# Side-chain swaps in an antibody against a YHS domain-containing protein

The target is a YHS domain-containing protein from Actinomycetes, possibly a single domain of it: MEPSGKPHHGHSHEPAADHTALDPTEVAECPVMRGTMVVKTEAEENGLVREYGGQLYYLCCDSCGALWDASPEEYAG

The starting binder is an antibody Fv: VH: QVQLVQSGAEVKKPGASVKVSCKASGYTFALFNMNWMRQAPGQGLEWMGWIVVYYDRPTYADKFQGRVTFTLDTSISTAYMELSRLRSDDTAVYYCARPLTISSYYLAYWGQGTLVTVSS VL: DVVMTQSPLSLPVTLGQPASISCRSSQSLVDPIGDTQLHWYLQKPGQSPQLLIYLVSNRASGVPDRFSGSGSGTDFTLKISRVEAEDVGVYYCMQKMPMTGTFGQGTKLEIK

A model of the two together, with the target as the first chain:
């Protein structure tokens, strides 16, 4: 695969960053792609944080963001 | 230098239970999910389920629901798979495996396998 | 339940010749964000499985470029442009969605 590094529609191309040493408090589970973890600061930098029902949700990619925005109640909780 | 080291081979009788361990090293245990597979002799791979380690939340493949339990001891970076009410057709090599990244599902790191033999 | 069907199940190949393995799923493997969750593993004799191709067409680290994956939706192919002796083993396709996972039956590649 070419090193486009910036996939438009997903998180399939993981960056070279090594997440093996992250502090557990720095991650959250993506509510759309259950079982995937999101680095909170990366989600913040990429505009992938949402508020719903008084809680923050961290999304793994722009596509997850779009799905959340269309139906946050489907993924919240 | 991610490593998954599994417990040794076991011989069990039908009706017993077995608990296989998978000790992780070289990464932050809580951040990566753990998958369990098995492979009967001369047969293909079978996914048994996974555990979201961060939340201690297992998901079991339908075939194993009710007989398998995934647990963790995070203080020693170890995942466990327990299979109960064993039958002879549970004879298999059991594997743990971790995804490549915290956000992926494809399995990049595999344990060496644990042979469990169930015979009367 | 997602069923994964590989063909052929046994694949004898002459060294230096191409090989092709088909994998079909009973339902679309496109996940909610548009990624296709189809992966390929190789299990060499006496070894644990190793990741070969992820997300249809991406080679895992260290995998030679003679391996390529393609396909979409439900119909996928793994190709080896020139088979080498080290390619002997059993090839598995796998779907992995957030709540499910299924391997194909495996394709045993042998040198004839």
């Amino acid at each position: 695969m070419e090193p486009s590094g910036k996939p438009h529609h997903g998180h399939s191309h993981e960056p070279a960053a090594d997440h093996t040493a992250l502090d557990p408090t720095e991650v959250a589970e993506c509510p759309v792609m259950r079982g995937t973890m999101v680095v909170k600061t990366e989600a913040e930098e990429n505009g992938l944080v949402r508020e719903y029902g008084g809680q923050l949700y961290y999304l793994c990619c722009d596509s997850c963001g779009a799905l959340w925005d269309a139906s946050p109640e489907e993924y919240a909780g | 230098q991610v490593q998954l080291v599994q417990s040794g081979a076991e011989v069990k009788k039908p009706g017993a239970s077995v608990k296989v361990s998978c000790k992780a090293s070289g990464y932050t245990f809580a951040l990566f999910n753990m998958n369990w597979m098995r492979q009967a002799p001369g047969q293909g791979l079978e996914w048994m389920g996974w555990i979201v380690v961060y939340y201690d939340r297992p998901t079991y493949a339908d075939k194993f629901q009710g007989r398998v339990t995934f647990t963790l001891d995070t203080s020693i970076s170890t995942a466990y798979m327990e299979l109960s009410r064993l039958r002879s057709d549970d004879t298999a090599v059991y594997y743990c495996a971790r995804p490549l990244t915290i956000s992926s599902y494809y399995l990049a790191y595999w344990g060496q396998g644990t042979l469990v033999t169930v015979s009367s | 339940d997602v069923v994964m069907t590989q063909s052929p199940l046994s694949l004898p190949v002459t060294l230096g010749q191409p090989a092709s393995i088909s994998c079909r799923s009973s339902q679309s493997l496109v996940d909610p964000i548009g990624d296709t969750q189809l992966h390929w593993y190789l299990q060499k004799p006496g070894q644990s499985p190793q990741l070969l191709i992820y997300l249809v067409s991406n080679r895992a680290s260290g995998v030679p470029d003679r391996f390529s994956g393609s396909g979409s939706g439900t119909d996928f192919t793994l190709k080896i442009s020139r088979v080498e002796a080290e390619d002997v083993g059993v090839y598995y396709c796998m779907q992995k969605m957030p709540m499910t996972g299924t391997f194909g039956q495996g394709t045993k590649l042998e040198i004839k």

Binder residues carry H: for the heavy chain or L: for the light chain, and target residues have no prefix. Numbering is sequential along each chain. All structures are computer models, and all effects on binding are predicted from them rather than measured.

The site combines loops, strands and a helical edge. At the start, CDR-H1 lies against T20, L22, P24 and V27, while CDR-H2 reaches the strand residues E29 and M37. CDR-H3 contacts the stretch from M33 to M37 and a histidine-rich loop near the N-terminus. CDR-L1 meets M33, C61 and the helical S63 and C64. This design is the current lead as the trials begin.

1. Is H:I102L likely to hurt the interaction? Prediction: No, it probably stays about the same. In CDR-H3, leucine keeps isoleucine's packing and backbone hydrogen bond with M37, but touches P15 instead of H19. H:S103 loses its hydrogen bond to H11. An aliphatic side chain of equal size seems an adequate substitute, and the lead is unchanged.

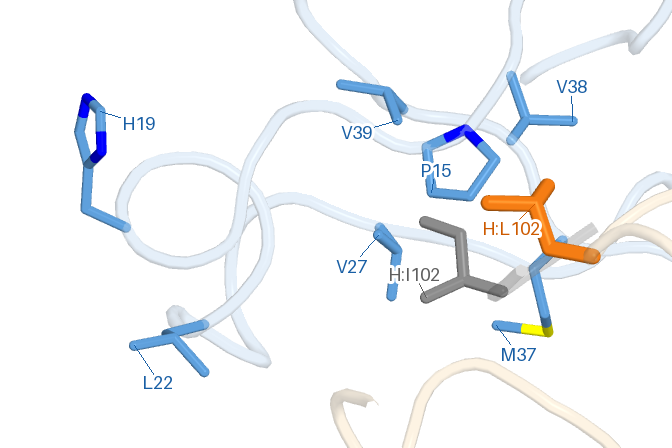
H:I102L near P15, H19 and M37, with the old side chain gray, the new one orange and target residues blue. Only one of the repeated predictions is pictured each time, with dashes for its possible hydrogen bonds; the description keeps to bonds found in a majority of the models.

2. Is H:L31V expected to enhance or reduce affinity? Prediction: Neither. This CDR-H1 residue keeps V27 and trades L22 for P24, while H:T28 gains a hydrogen bond to the L22 backbone. The exchanges appear to balance in this setting, and the swap is not kept.

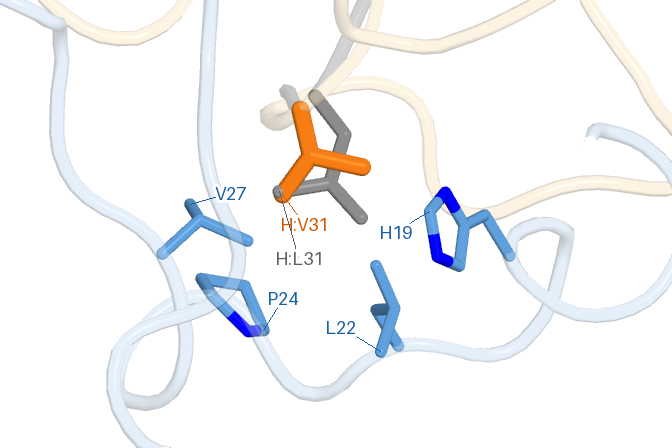
H:L31V beside L22, P24 and V27.

3. Following H:Y54W, how does the binder compare with the current lead? Prediction: It binds comparably. The larger ring in CDR-H2 still rests on P24 and V27 and adds T25, but gives up M37 and the hydrogen bond to the P24 backbone. Extra aromatic surface brings no evident benefit, so tyrosine stays.

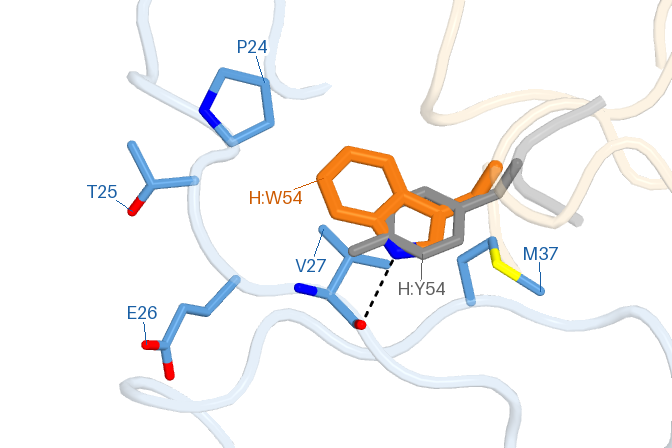
H:Y54W with P24, T25, V27 and M37.

4. Does modelled binding survive H:G26H plus H:Y105M intact? Prediction: No, it weakens. In the lead, H:G26 only grazes T20, whereas H:Y105 in CDR-H3 lies against M33 and T36 and hydrogen-bonds to the backbone of M33 and R34. The variant cannot be placed reliably on the target, so its contacts are unknown. Losing tyrosine is the likelier cause, though the pair cannot settle that. Neither swap is kept.

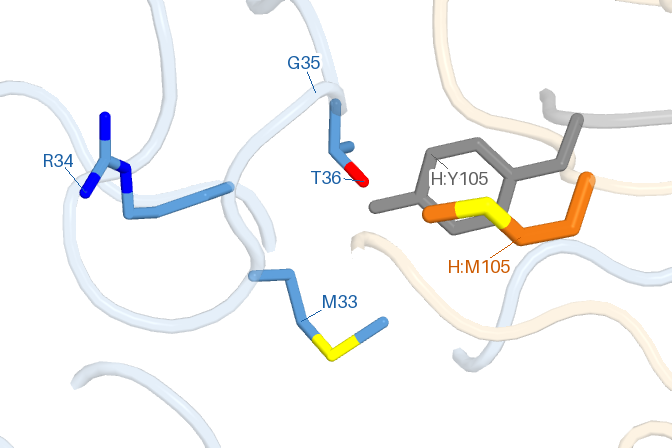
H:Y105M and the target loop from M33 to T36.

5. Is H:Y105D likely to harm the interaction? Prediction: Yes, it likely does. The model again finds no dependable binding arrangement, but this time a single swap is responsible. Short, charged aspartate probably cannot both cover M33 and reach the loop's backbone as tyrosine does. The lead stands.

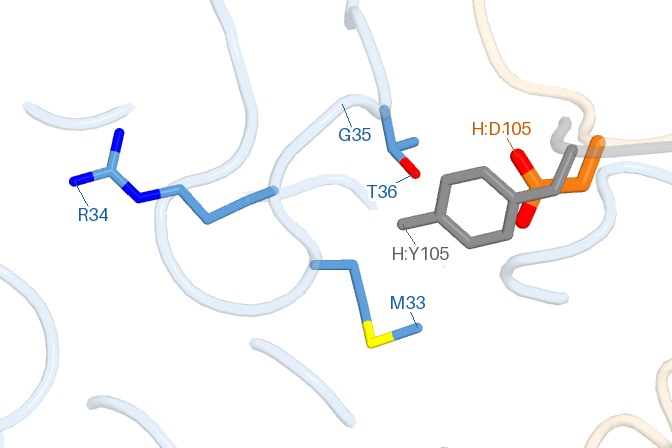
H:Y105D with M33, R34, G35 and T36.

6. Should H:F32Y with H:Y105Q raise or lower affinity? Prediction: It is expected to lower it. H:F32 in CDR-H1 contacts T20 in the lead, and the new contacts are too uncertain to describe. Glutamine can form hydrogen bonds but lacks a ring, which fits the other losses at H:105, although the added hydroxyl at H:32 could also matter. Both swaps are dropped.

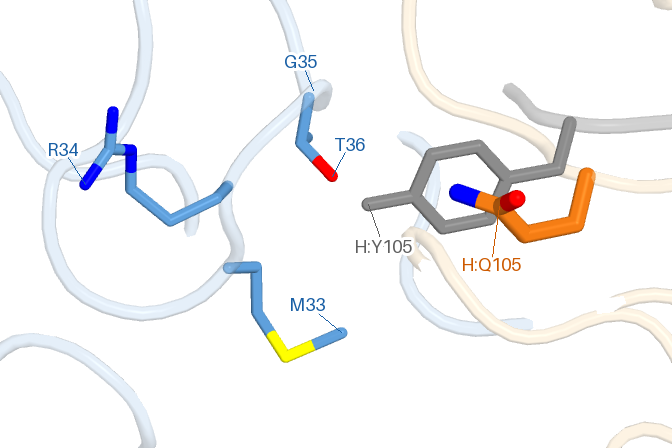
H:Y105Q beside target residues M33 to T36.

7. After H:I102P and L:L55I, how does the binder compare with the current lead? Prediction: It binds worse. No trustworthy pose emerges. Proline removes the backbone NH and restricts the loop where H:I102 meets H19 and M37, so it may distort CDR-H3. L:L55 in CDR-L2 only brushes S12, making it the lesser suspect. Neither is carried forward.

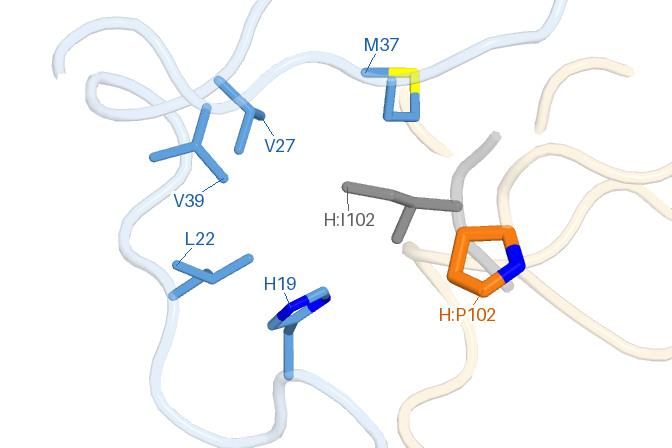
H:I102P with H19, L22 and M37.

8. Does predicted binding hold up under H:Y55N plus L:P32L? Prediction: Yes, and it improves. In CDR-H2, a tyrosine lying against E29 and M37 becomes an asparagine that hydrogen-bonds to E29, plausibly a better partner for a carboxylate. In CDR-L1, leucine contacts M33 as proline did. Elsewhere, H:Y105 exchanges packing on T36 for a hydrogen bond, and the bonds from H:Y54 to P24 and H:S103 to H11 disappear. Neither swap can take sole credit, and both enter the new lead.

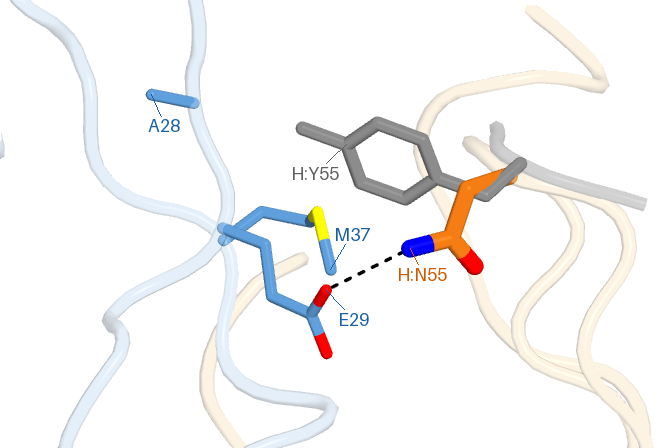
H:Y55N near A28, E29 and M37.

9. Would L:D35N be likely to hurt the interaction? Prediction: No, it probably changes little. This CDR-L1 aspartate has no consistent target partner in the current lead, and asparagine only skims P7, H8 and H9. The charge seems to matter little at this stage, and aspartate remains.

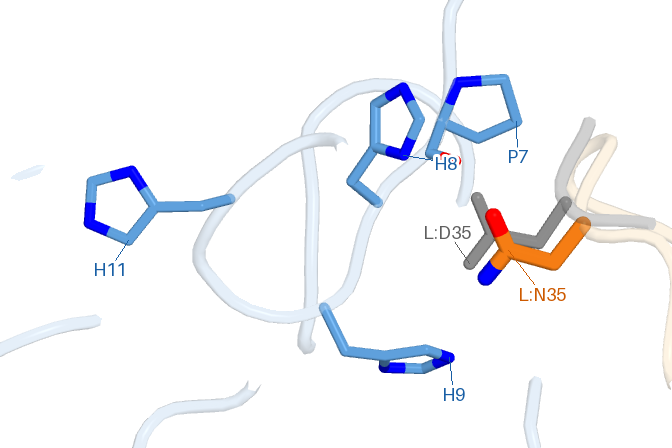
L:D35N with P7, H8, H9 and H11.

10. Is L:I33A expected to be affinity-enhancing or affinity-reducing? Prediction: Enhancing. Isoleucine touches M33, C61 and S63, while alanine keeps only C61. Its neighbour L:L32 gains a backbone hydrogen bond to S63, although H:I102 loses its backbone bond with M37. The smaller side chain may let CDR-L1 settle more comfortably against the helix. This variant becomes the lead.

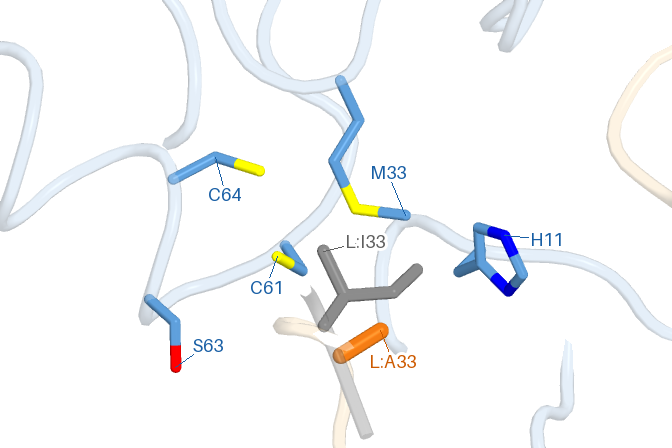
L:I33A beside M33, C61 and S63.

11. With H:Y54A, how does the binder compare with the current lead? Prediction: It binds about as well. Here tyrosine covers P24, V27 and M37 and hydrogen-bonds to the V27 backbone, whereas alanine hardly reaches M37. New contacts may compensate, with H:A30 meeting P24 and H:V52 meeting E29 and G35. The lead keeps tyrosine.

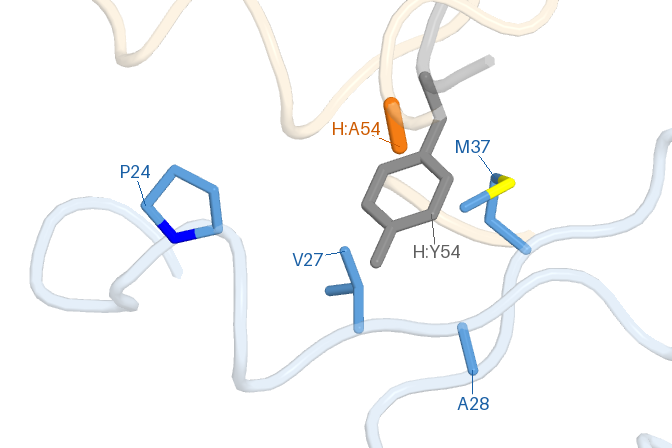
H:Y54A with P24, V27, A28 and M37.

12. Does modelled binding come through H:N55F intact? Prediction: No, it weakens. Phenylalanine lies against E29 and M37 but cannot hydrogen-bond to E29, and H:Y54 loses its bond to V27. New CDR-H3 contacts with M37 and V38 apparently do not make up the difference. This suggests that a small polar partner suits E29 better than a ring, and asparagine stays.

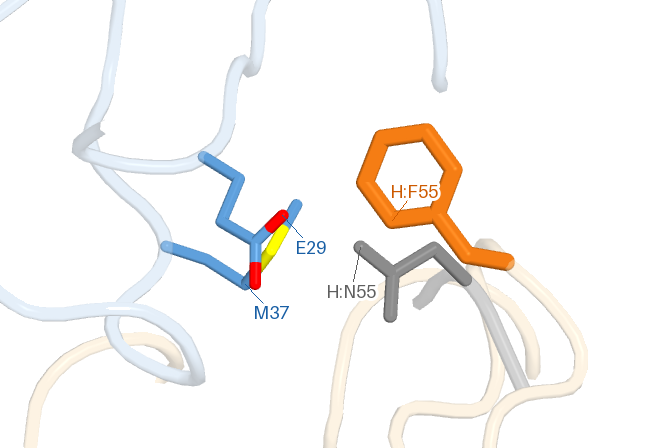
H:N55F next to E29 and M37.

13. Is H:L31V, made on the current lead, likely to hurt the interaction? Prediction: No, it should help greatly. Valine keeps P24 and V27 and releases L22, which H:T28 now packs against. H19 gains packing from H:T101 and a backbone hydrogen bond from H:I102. The shorter side chain may let both heavy-chain loops fit more closely. The same swap is neutral in trial 2, so its benefit appears to depend on the swaps adopted since. It is carried forward.

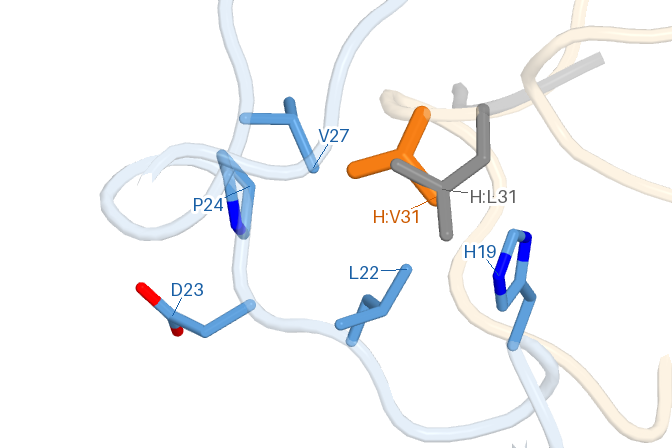
H:L31V with H19, L22, P24 and V27.

14. Are H:Y54L and H:R57S together expected to enhance or reduce affinity? Prediction: Neither. Leucine contacts P24, V27 and M37 without tyrosine's hydrogen bond. Serine, also in CDR-H2, gives up arginine's salt bridge with E29 but removes a positive charge close to R34. These effects may offset each other, though the pair leaves that open. The lead is unchanged.

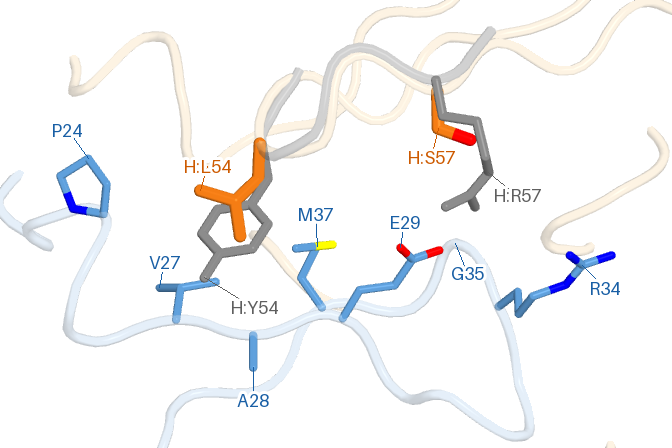
H:Y54L and H:R57S with P24, V27, E29, R34 and M37.

15. Following H:I102Y and L:D35T, how does the binder compare with the current lead? Prediction: It binds far worse. H:I102 now sits among H19, L22, V27, M37, V38 and V39. Tyrosine keeps most of these and hydrogen-bonds to E42, but loses V27 and the backbone bond to H19. H:F32, H:T101 and H:S103 also lose contacts, suggesting that the bulkier ring displaces its neighbours. Threonine, however, loses the hydrogen bond that L:D35 now makes to S12, so either swap could contribute. Both are dropped.

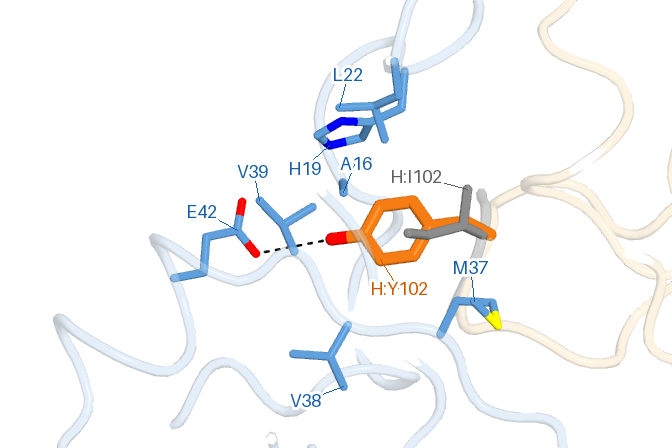
H:I102Y among H19, L22, M37, V38, V39 and E42.

The best design is that of trial 13, carrying H:L31V, H:Y55N, L:P32L and L:I33A. It is predicted to bind far better than the start, with moderate confidence in its modelled interface.

Its sequence is: VH: QVQLVQSGAEVKKPGASVKVSCKASGYTFAVFNMNWMRQAPGQGLEWMGWIVVYNDRPTYADKFQGRVTFTLDTSISTAYMELSRLRSDDTAVYYCARPLTISSYYLAYWGQGTLVTVSS VL: DVVMTQSPLSLPVTLGQPASISCRSSQSLVDLAGDTQLHWYLQKPGQSPQLLIYLVSNRASGVPDRFSGSGSGTDFTLKISRVEAEDVGVYYCMQKMPMTGTFGQGTKLEIK

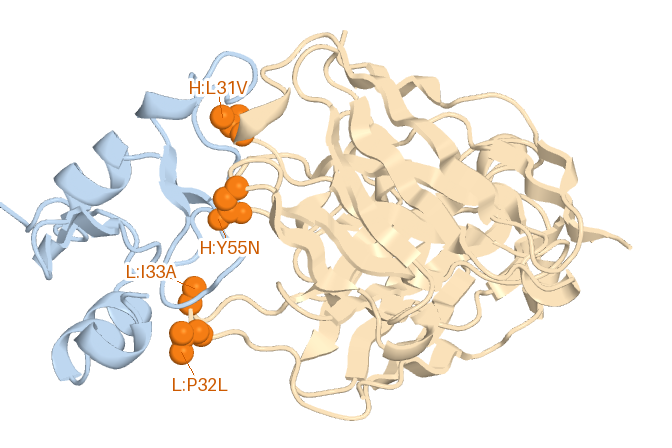
The final complex, with the target pale blue, the binder pale orange and side chains that differ from the start as orange spheres.

For this target, the predictions favor an aliphatic side chain at H:102 against the largely hydrophobic patch around L22, V27 and M37, and tyrosine at H:105 beside the M33 to T36 loop. They also favor a small hydrogen-bonding residue at H:55 facing E29. Compact side chains suit L:33 near C61 and, with the other swaps present, H:31 against P24 and V27. Leucine at L:32 covers M33, S63 and L67, though its own contribution is untested, while H:54 accepts side chains from alanine to tryptophan. The predictions argue against replacing H:Y105 or placing phenylalanine at H:55 and, on the weaker evidence of paired swaps, against proline or tyrosine at H:102.